# Fitting a nanobody to a FeoA-like domain

How does a binder grip a surface where greasy side chains lie among exposed backbone groups? It must cover the nonpolar patches without stranding polar atoms that would otherwise bond to water. That is the problem posed by the strands and loops of this target, a ferrous iron transporter FeoA-like domain-containing protein from Methylophaga.

Target sequence: MTDSSLACTLWQLQEGKSAFILATNKDINPILDARIQDLGLGIGEQIRCLCKGPFNGTIVIQVGDCIYSLDPSLAKQIQVIALG

Starting nanobody: QVQLVESGGGLVQAGGSLRLSCAASGYTSSIYIYGWFRQAPGKEREGVAAMNVGGGTPLYADSVKGRFTISRDKGKNTVYLQMDSLKPEDTATYYCAAASRDVYGPSKTHWGQGTQVTVSS

Every structure and binding change here is computed, with nothing measured. Numbering runs sequentially along each chain and follows no antibody scheme. Target residues are always called such; the rest are the nanobody's. Each round makes two substitutions in the baseline, the best design so far.

## CDR1 and its neighbours

Round 1. True or false: I33L+M51Y changes binding very little.

Prediction: False; modelled binding deteriorates, and the baseline stays. In the starting design, I33 in CDR1 rests on target F20, which M51 in CDR2 only grazes. The variant cannot be placed reliably on the target, so its contacts are unknown.

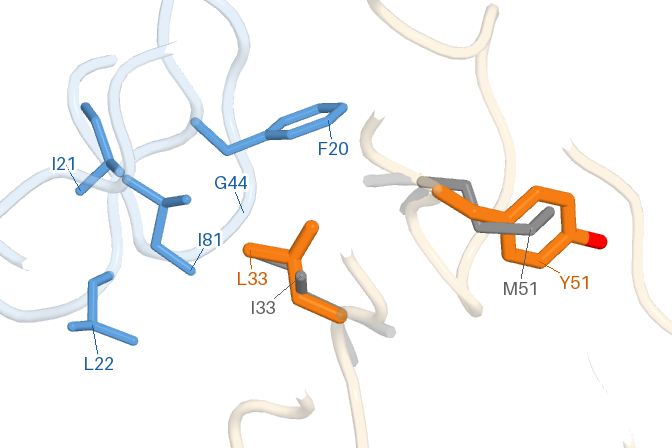
I33L+M51Y near target F20, L22 and I81, with old side chains gray, new ones orange and target residues blue. Each close-up shows one of several predicted models, with close polar atoms joined by dashes; only those that persist from model to model count as bonds in the text.

Round 2. Does I33L+R101P make the nanobody stick better?

Prediction: No, expected binding is worse, and the pair is dropped. R101 in CDR3 lies against target I43 beforehand, but the variant has no dependable placement. Both setbacks share I33L, which casts suspicion on it without isolating it.

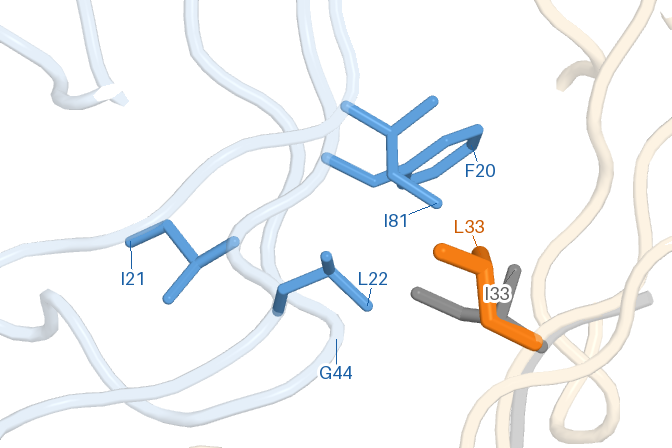
I33L beside target F20, L22 and I81.

Round 3. Does Y32F+L59S improve recognition of the target?

Prediction: No, computed recognition worsens, so the starting design remains. Y32 in CDR1 touches target L22, I43 and G44 and hydrogen-bonds to the backbone of target L22. L59 in CDR2 covers target S18, A19, F20, Q46 and L83. How the variant sits is uncertain, though a small, polar serine could hardly cover as much.

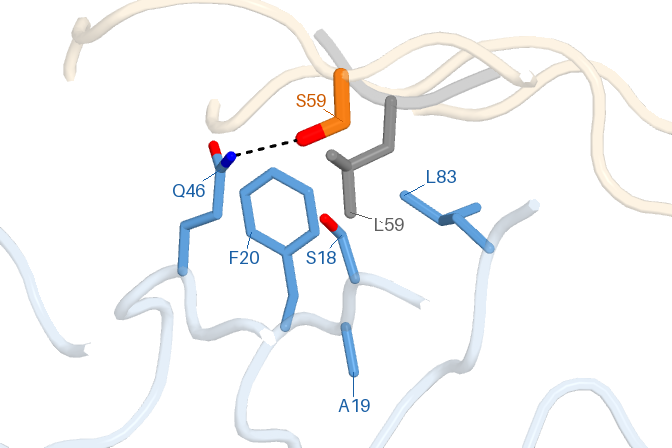
L59S among target S18, A19, F20, Q46 and L83.

Round 4. What is the binding outcome of Y32F+T57S?

Prediction: A modelled improvement, and this becomes the baseline. F32 gives up the hydrogen bond but keeps its ring against target L22, I43 and G44, so the hydroxyl appears dispensable. Position 57 in CDR2 skims target F20 and Q46 before and after, while S107 in CDR3 gains contact with target L22. Neither substitution earns sole credit, but L59S now looks the likelier culprit in round 3.

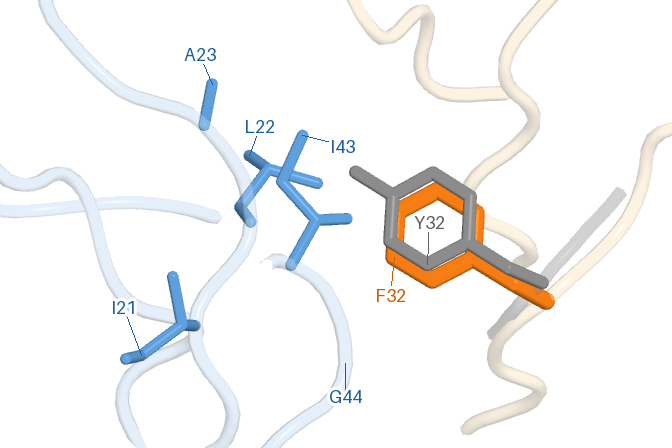
Y32F beside target L22, I43 and G44.

## CDR3 along the target backbone

Round 5. Pick the word for binding with P58K+S107T: stronger or weaker?

Prediction: Stronger in the model, and both substitutions are carried forward. Like serine, T107 touches target L22 and hydrogen-bonds to its backbone. K58 in CDR2 brushes target F20, where proline had no lasting contact. S57 settles onto target F20, while I33 loses target I81 and L59 loses target Q46 and L83. These mixed shifts do not clearly explain the gain.

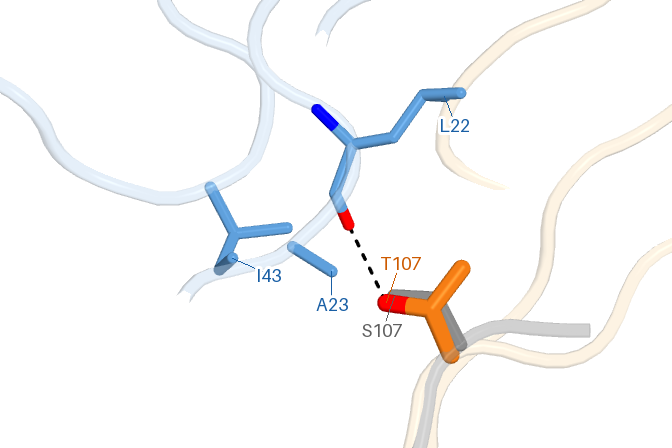
S107T near target L22, A23 and I43.

Round 6. True or false: M51W+T107I leaves binding nearly unchanged.

Prediction: False; computed binding deteriorates sharply, and the baseline holds. Position 51 still only grazes target F20. I107, which has no hydroxyl, trades the hydrogen bond and packing at target L22 for contact with target A23. Despite some gains elsewhere, F32 also loses target G44 and R101 loses target I43. Leaving a backbone group without its partner plausibly contributes to the loss.

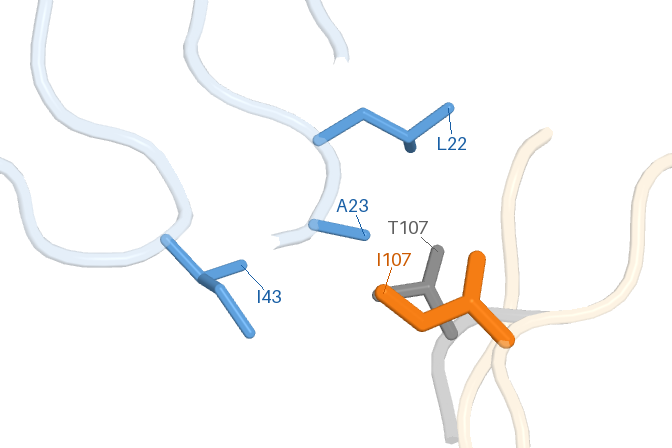
T107I near target L22, A23 and I43.

## Around target F20, I43 and G44

Round 7. Would S57A+R101L give a tighter hold?

Prediction: No, expected binding stays roughly level, and the pair is not kept. A57 retains contact with target F20 but lacks the hydrogen bond to target Q46 that serine can make. L101 meets target I43 as arginine does. Neither that bond nor the positive charge seems essential.

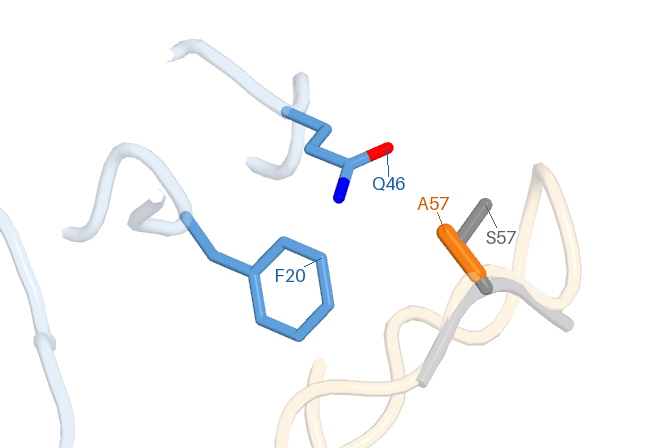
S57A beside target F20 and Q46.

Round 8. Does F32V+N52S confer better recognition?

Prediction: No, modelled recognition worsens greatly, and both are discarded. V32 reaches target I43 but loses target L22 and G44. In CDR2, S52 keeps asparagine's contact with target F20 but not its hydrogen bond to the backbone of target G44. Both replacements may simply be too short.

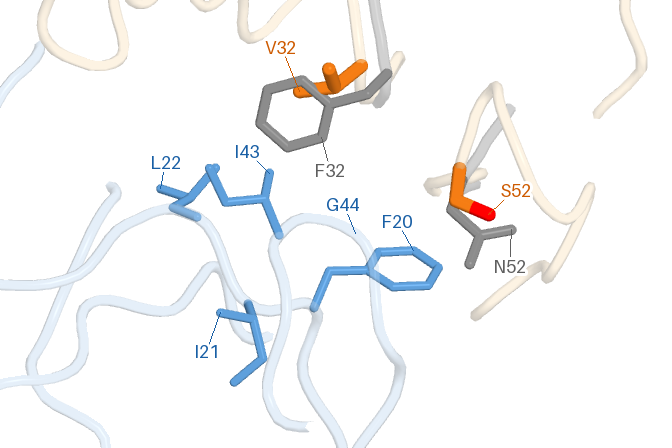
F32V+N52S near target F20, L22, I43 and G44.

Round 9. What happens to binding with L59V+R101M?

Prediction: A large computed reduction, leaving the baseline in place. M101 preserves the contact with target I43. V59 keeps target S18 and F20 and adds target Q46 and L83, but loses target A19. Since position 101 accepted leucine, suspicion falls on valine, whose shorter, beta-branched shape may fit poorly despite touching more residues.

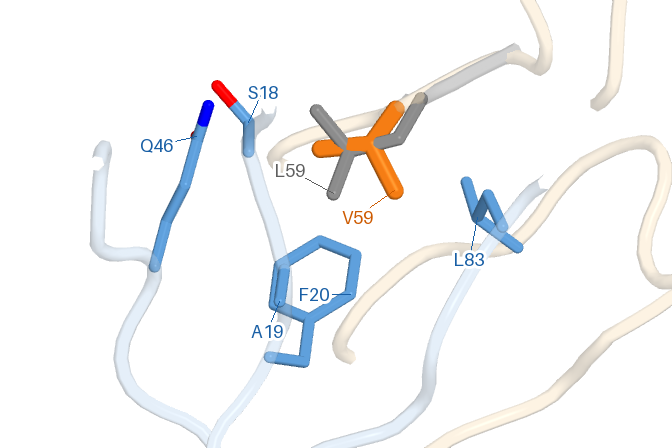
L59V among target S18, A19, F20, Q46 and L83.

Round 10. Is binding stronger or weaker with F32I+I33V?

Prediction: Much weaker in the model, so neither is retained. I32 holds target L22 and I43 but loses target G44. V33 adds target L22 and I81 to the existing contact with target F20, while T107 stops packing against target L22, and framework G47 and A61 let go of target G84. Together with round 8, this suggests that a flat ring suits position 32 better than a branched chain.

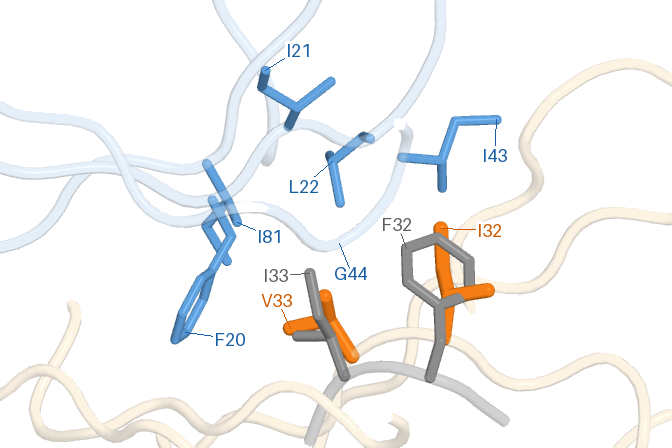
F32I+I33V near target F20, L22, I43, G44 and I81.

## CDR3 near target L6, K26 and Q79

Round 11. True or false: P106Y+T109Y makes little difference to binding.

Prediction: False; modelled binding improves, giving a new baseline. Y106 leans on target K26, whereas proline had no consistent partner. Y109 keeps threonine's contact with target L6, reaches target L22 and hydrogen-bonds to target Q79. I33 also gains target L22, and A50 gains target I81. Tyrosine's broad ring and polar tip probably suit this mixed surface, though each substitution's share is unknown.

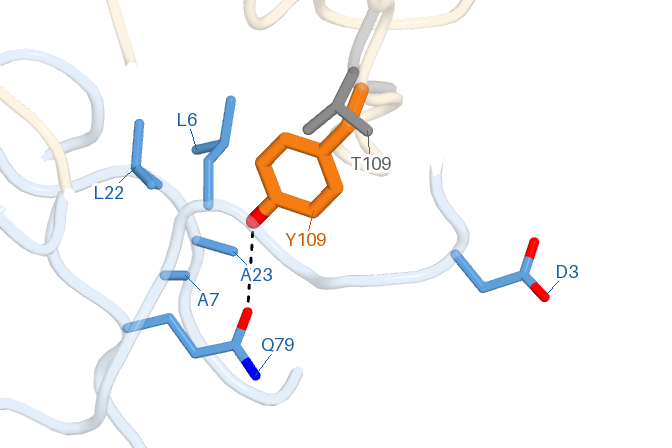
T109Y among target L6, L22 and Q79.

## CDR2 and the CDR3 rim

Round 12. Does S57L+R101A help the nanobody stick?

Prediction: No, expected binding is about the same, and the baseline stands. L57 touches target Q46 as well as target F20. A101 nearly loses target I43 but also removes a positive charge close to target K26. These effects may be small or may cancel.

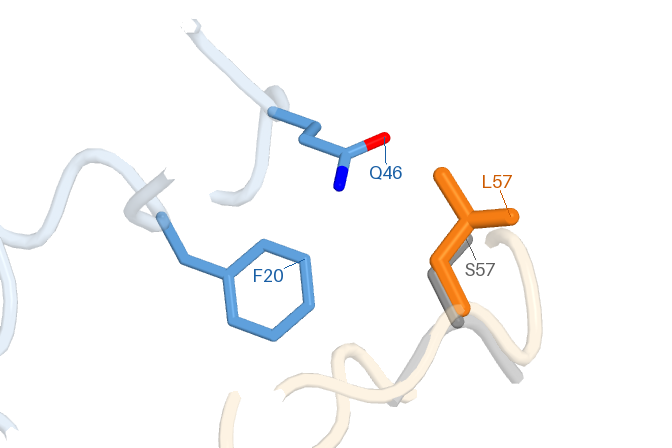
S57L beside target F20 and Q46.

Round 13. Is recognition improved by A50V+L59W?

Prediction: No, computed recognition is far worse, and the pair is rejected. In the baseline, A50 in CDR2 sits against target F20 and I81, and L59 against target S18, A19 and F20. Enlarging both could crowd this patch, but there is no reliable structure of the variant complex to check.

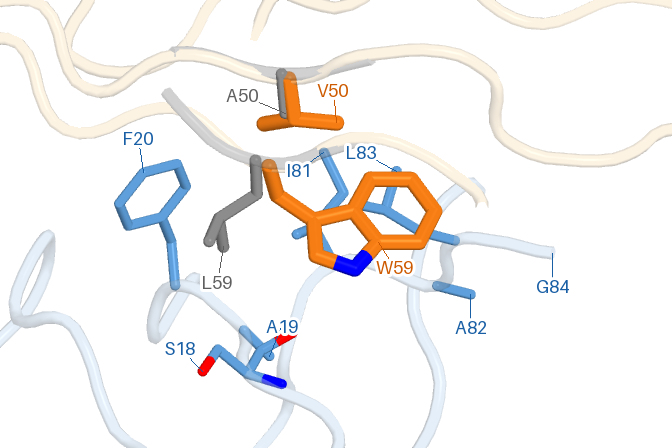
A50V+L59W, laid onto the earlier design's pose, near target S18, A19, F20 and I81.

Round 14. What does L59F+G105R do to binding?

Prediction: Modelled binding falls steeply, and the baseline is unchanged. The variant's placement is again uncertain. Phenylalanine may not fit where leucine meets target S18, A19 and F20. Alternatively, G105 in CDR3 just brushes target K26, so arginine there could bring charge repulsion.

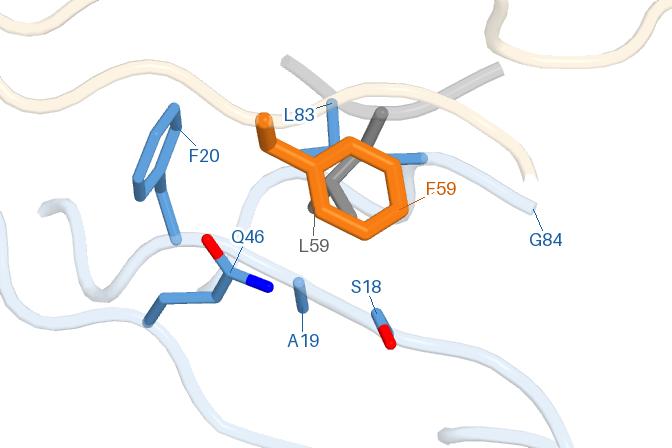
L59F among target S18, A19, F20, Q46 and L83.

Round 15. Stronger or weaker: which describes binding with S57D+Y104H?

Prediction: Neither; computed binding is about equal, and the pair is set aside. D57 keeps target F20 and adds target Q46, while position 104 in CDR3 only skims target K26 with either ring. The backbone bond to target G84 passes from G47 to D62. Both substituted positions appear permissive.

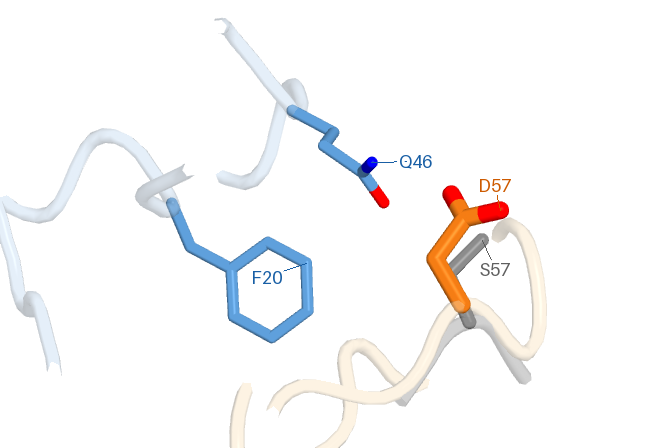
S57D beside target F20 and Q46.

Round 16. True or false: M51I+N52Y hardly alters binding.

Prediction: False; expected binding deteriorates greatly, and neither is kept. Position 51 remains at the fringe of target F20. Y52 touches target G44 but loses the hydrogen bond to its backbone and the contact with target F20. F32, A50 and T107 each lose packing too. With both a smaller and a larger replacement faring badly, asparagine's reach and bonding probably matter.

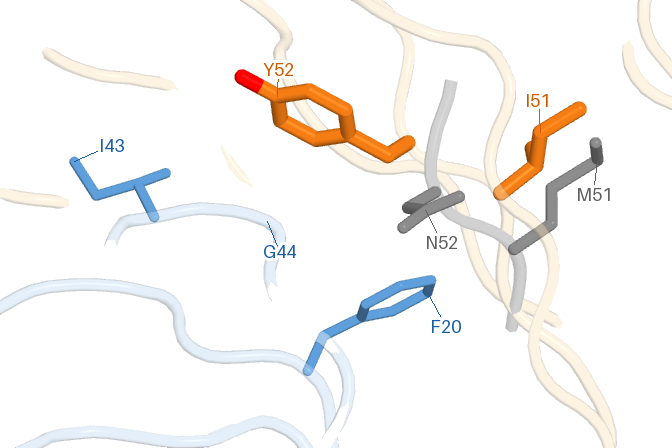
M51I+N52Y near target F20, I43 and G44.

Round 17. Would M51L+R101K make the nanobody hold on better?

Prediction: No, modelled binding stays roughly where it was, as does the baseline. L51 grazes target F20 as methionine does. K101 has no persistent partner, losing both arginine's contact with target I43 and its closeness to the like charge of target K26. Position 101 again seems to contribute little overall.

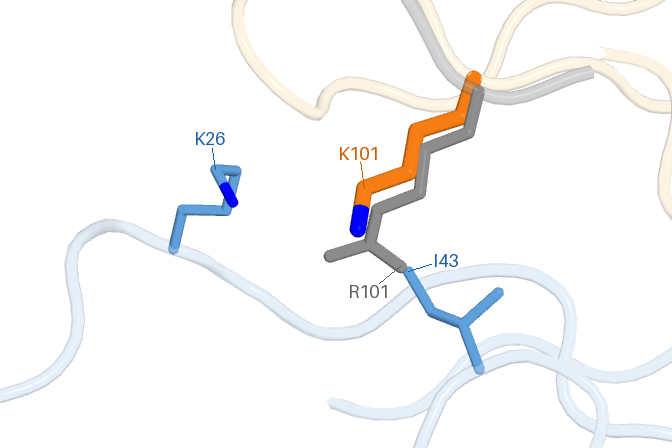
R101K near target K26 and I43.

## The whole interface

The best design emerges from round 11 and carries Y32F+T57S+P58K+P106Y+S107T+T109Y. It is predicted to bind far better than the start, with a confidently modelled interface.

Final nanobody: QVQLVESGGGLVQAGGSLRLSCAASGYTSSIFIYGWFRQAPGKEREGVAAMNVGGGSKLYADSVKGRFTISRDKGKNTVYLQMDSLKPEDTATYYCAAASRDVYGYTKYHWGQGTQVTVSS

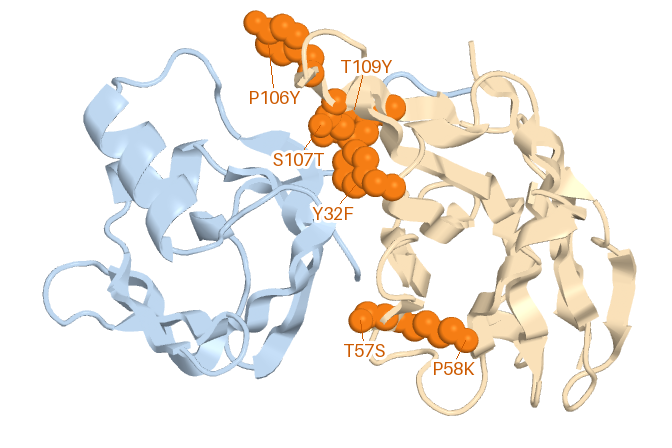
The final complex, with the target pale blue, the nanobody pale orange and side chains that differ from the start as orange spheres.

What does this target want? Because substitutions come in pairs, preferences at single positions are inferences. The predictions favor close nonpolar packing: an aromatic ring at 32 against target L22, I43 and G44, with I33, a small A50 and L59 around target F20. They also favor polar partners for the target's backbone, namely asparagine at 52 for target G44 and a small hydroxyl-bearing residue at 107 for target L22. Tyrosines at 106 and 109 together extend the interface to target K26 and Q79.

The framework contributes contacts that no substitution tests directly. F37 and W111 cover target L6, G47 and A61 hold target G84, and D62 forms a salt bridge with target K17.

Positions 57 and 101 leave the most room for variation. The predictions argue against replacing L59, N52 or I33, putting a branched aliphatic residue at 32, or removing the hydroxyl at 107.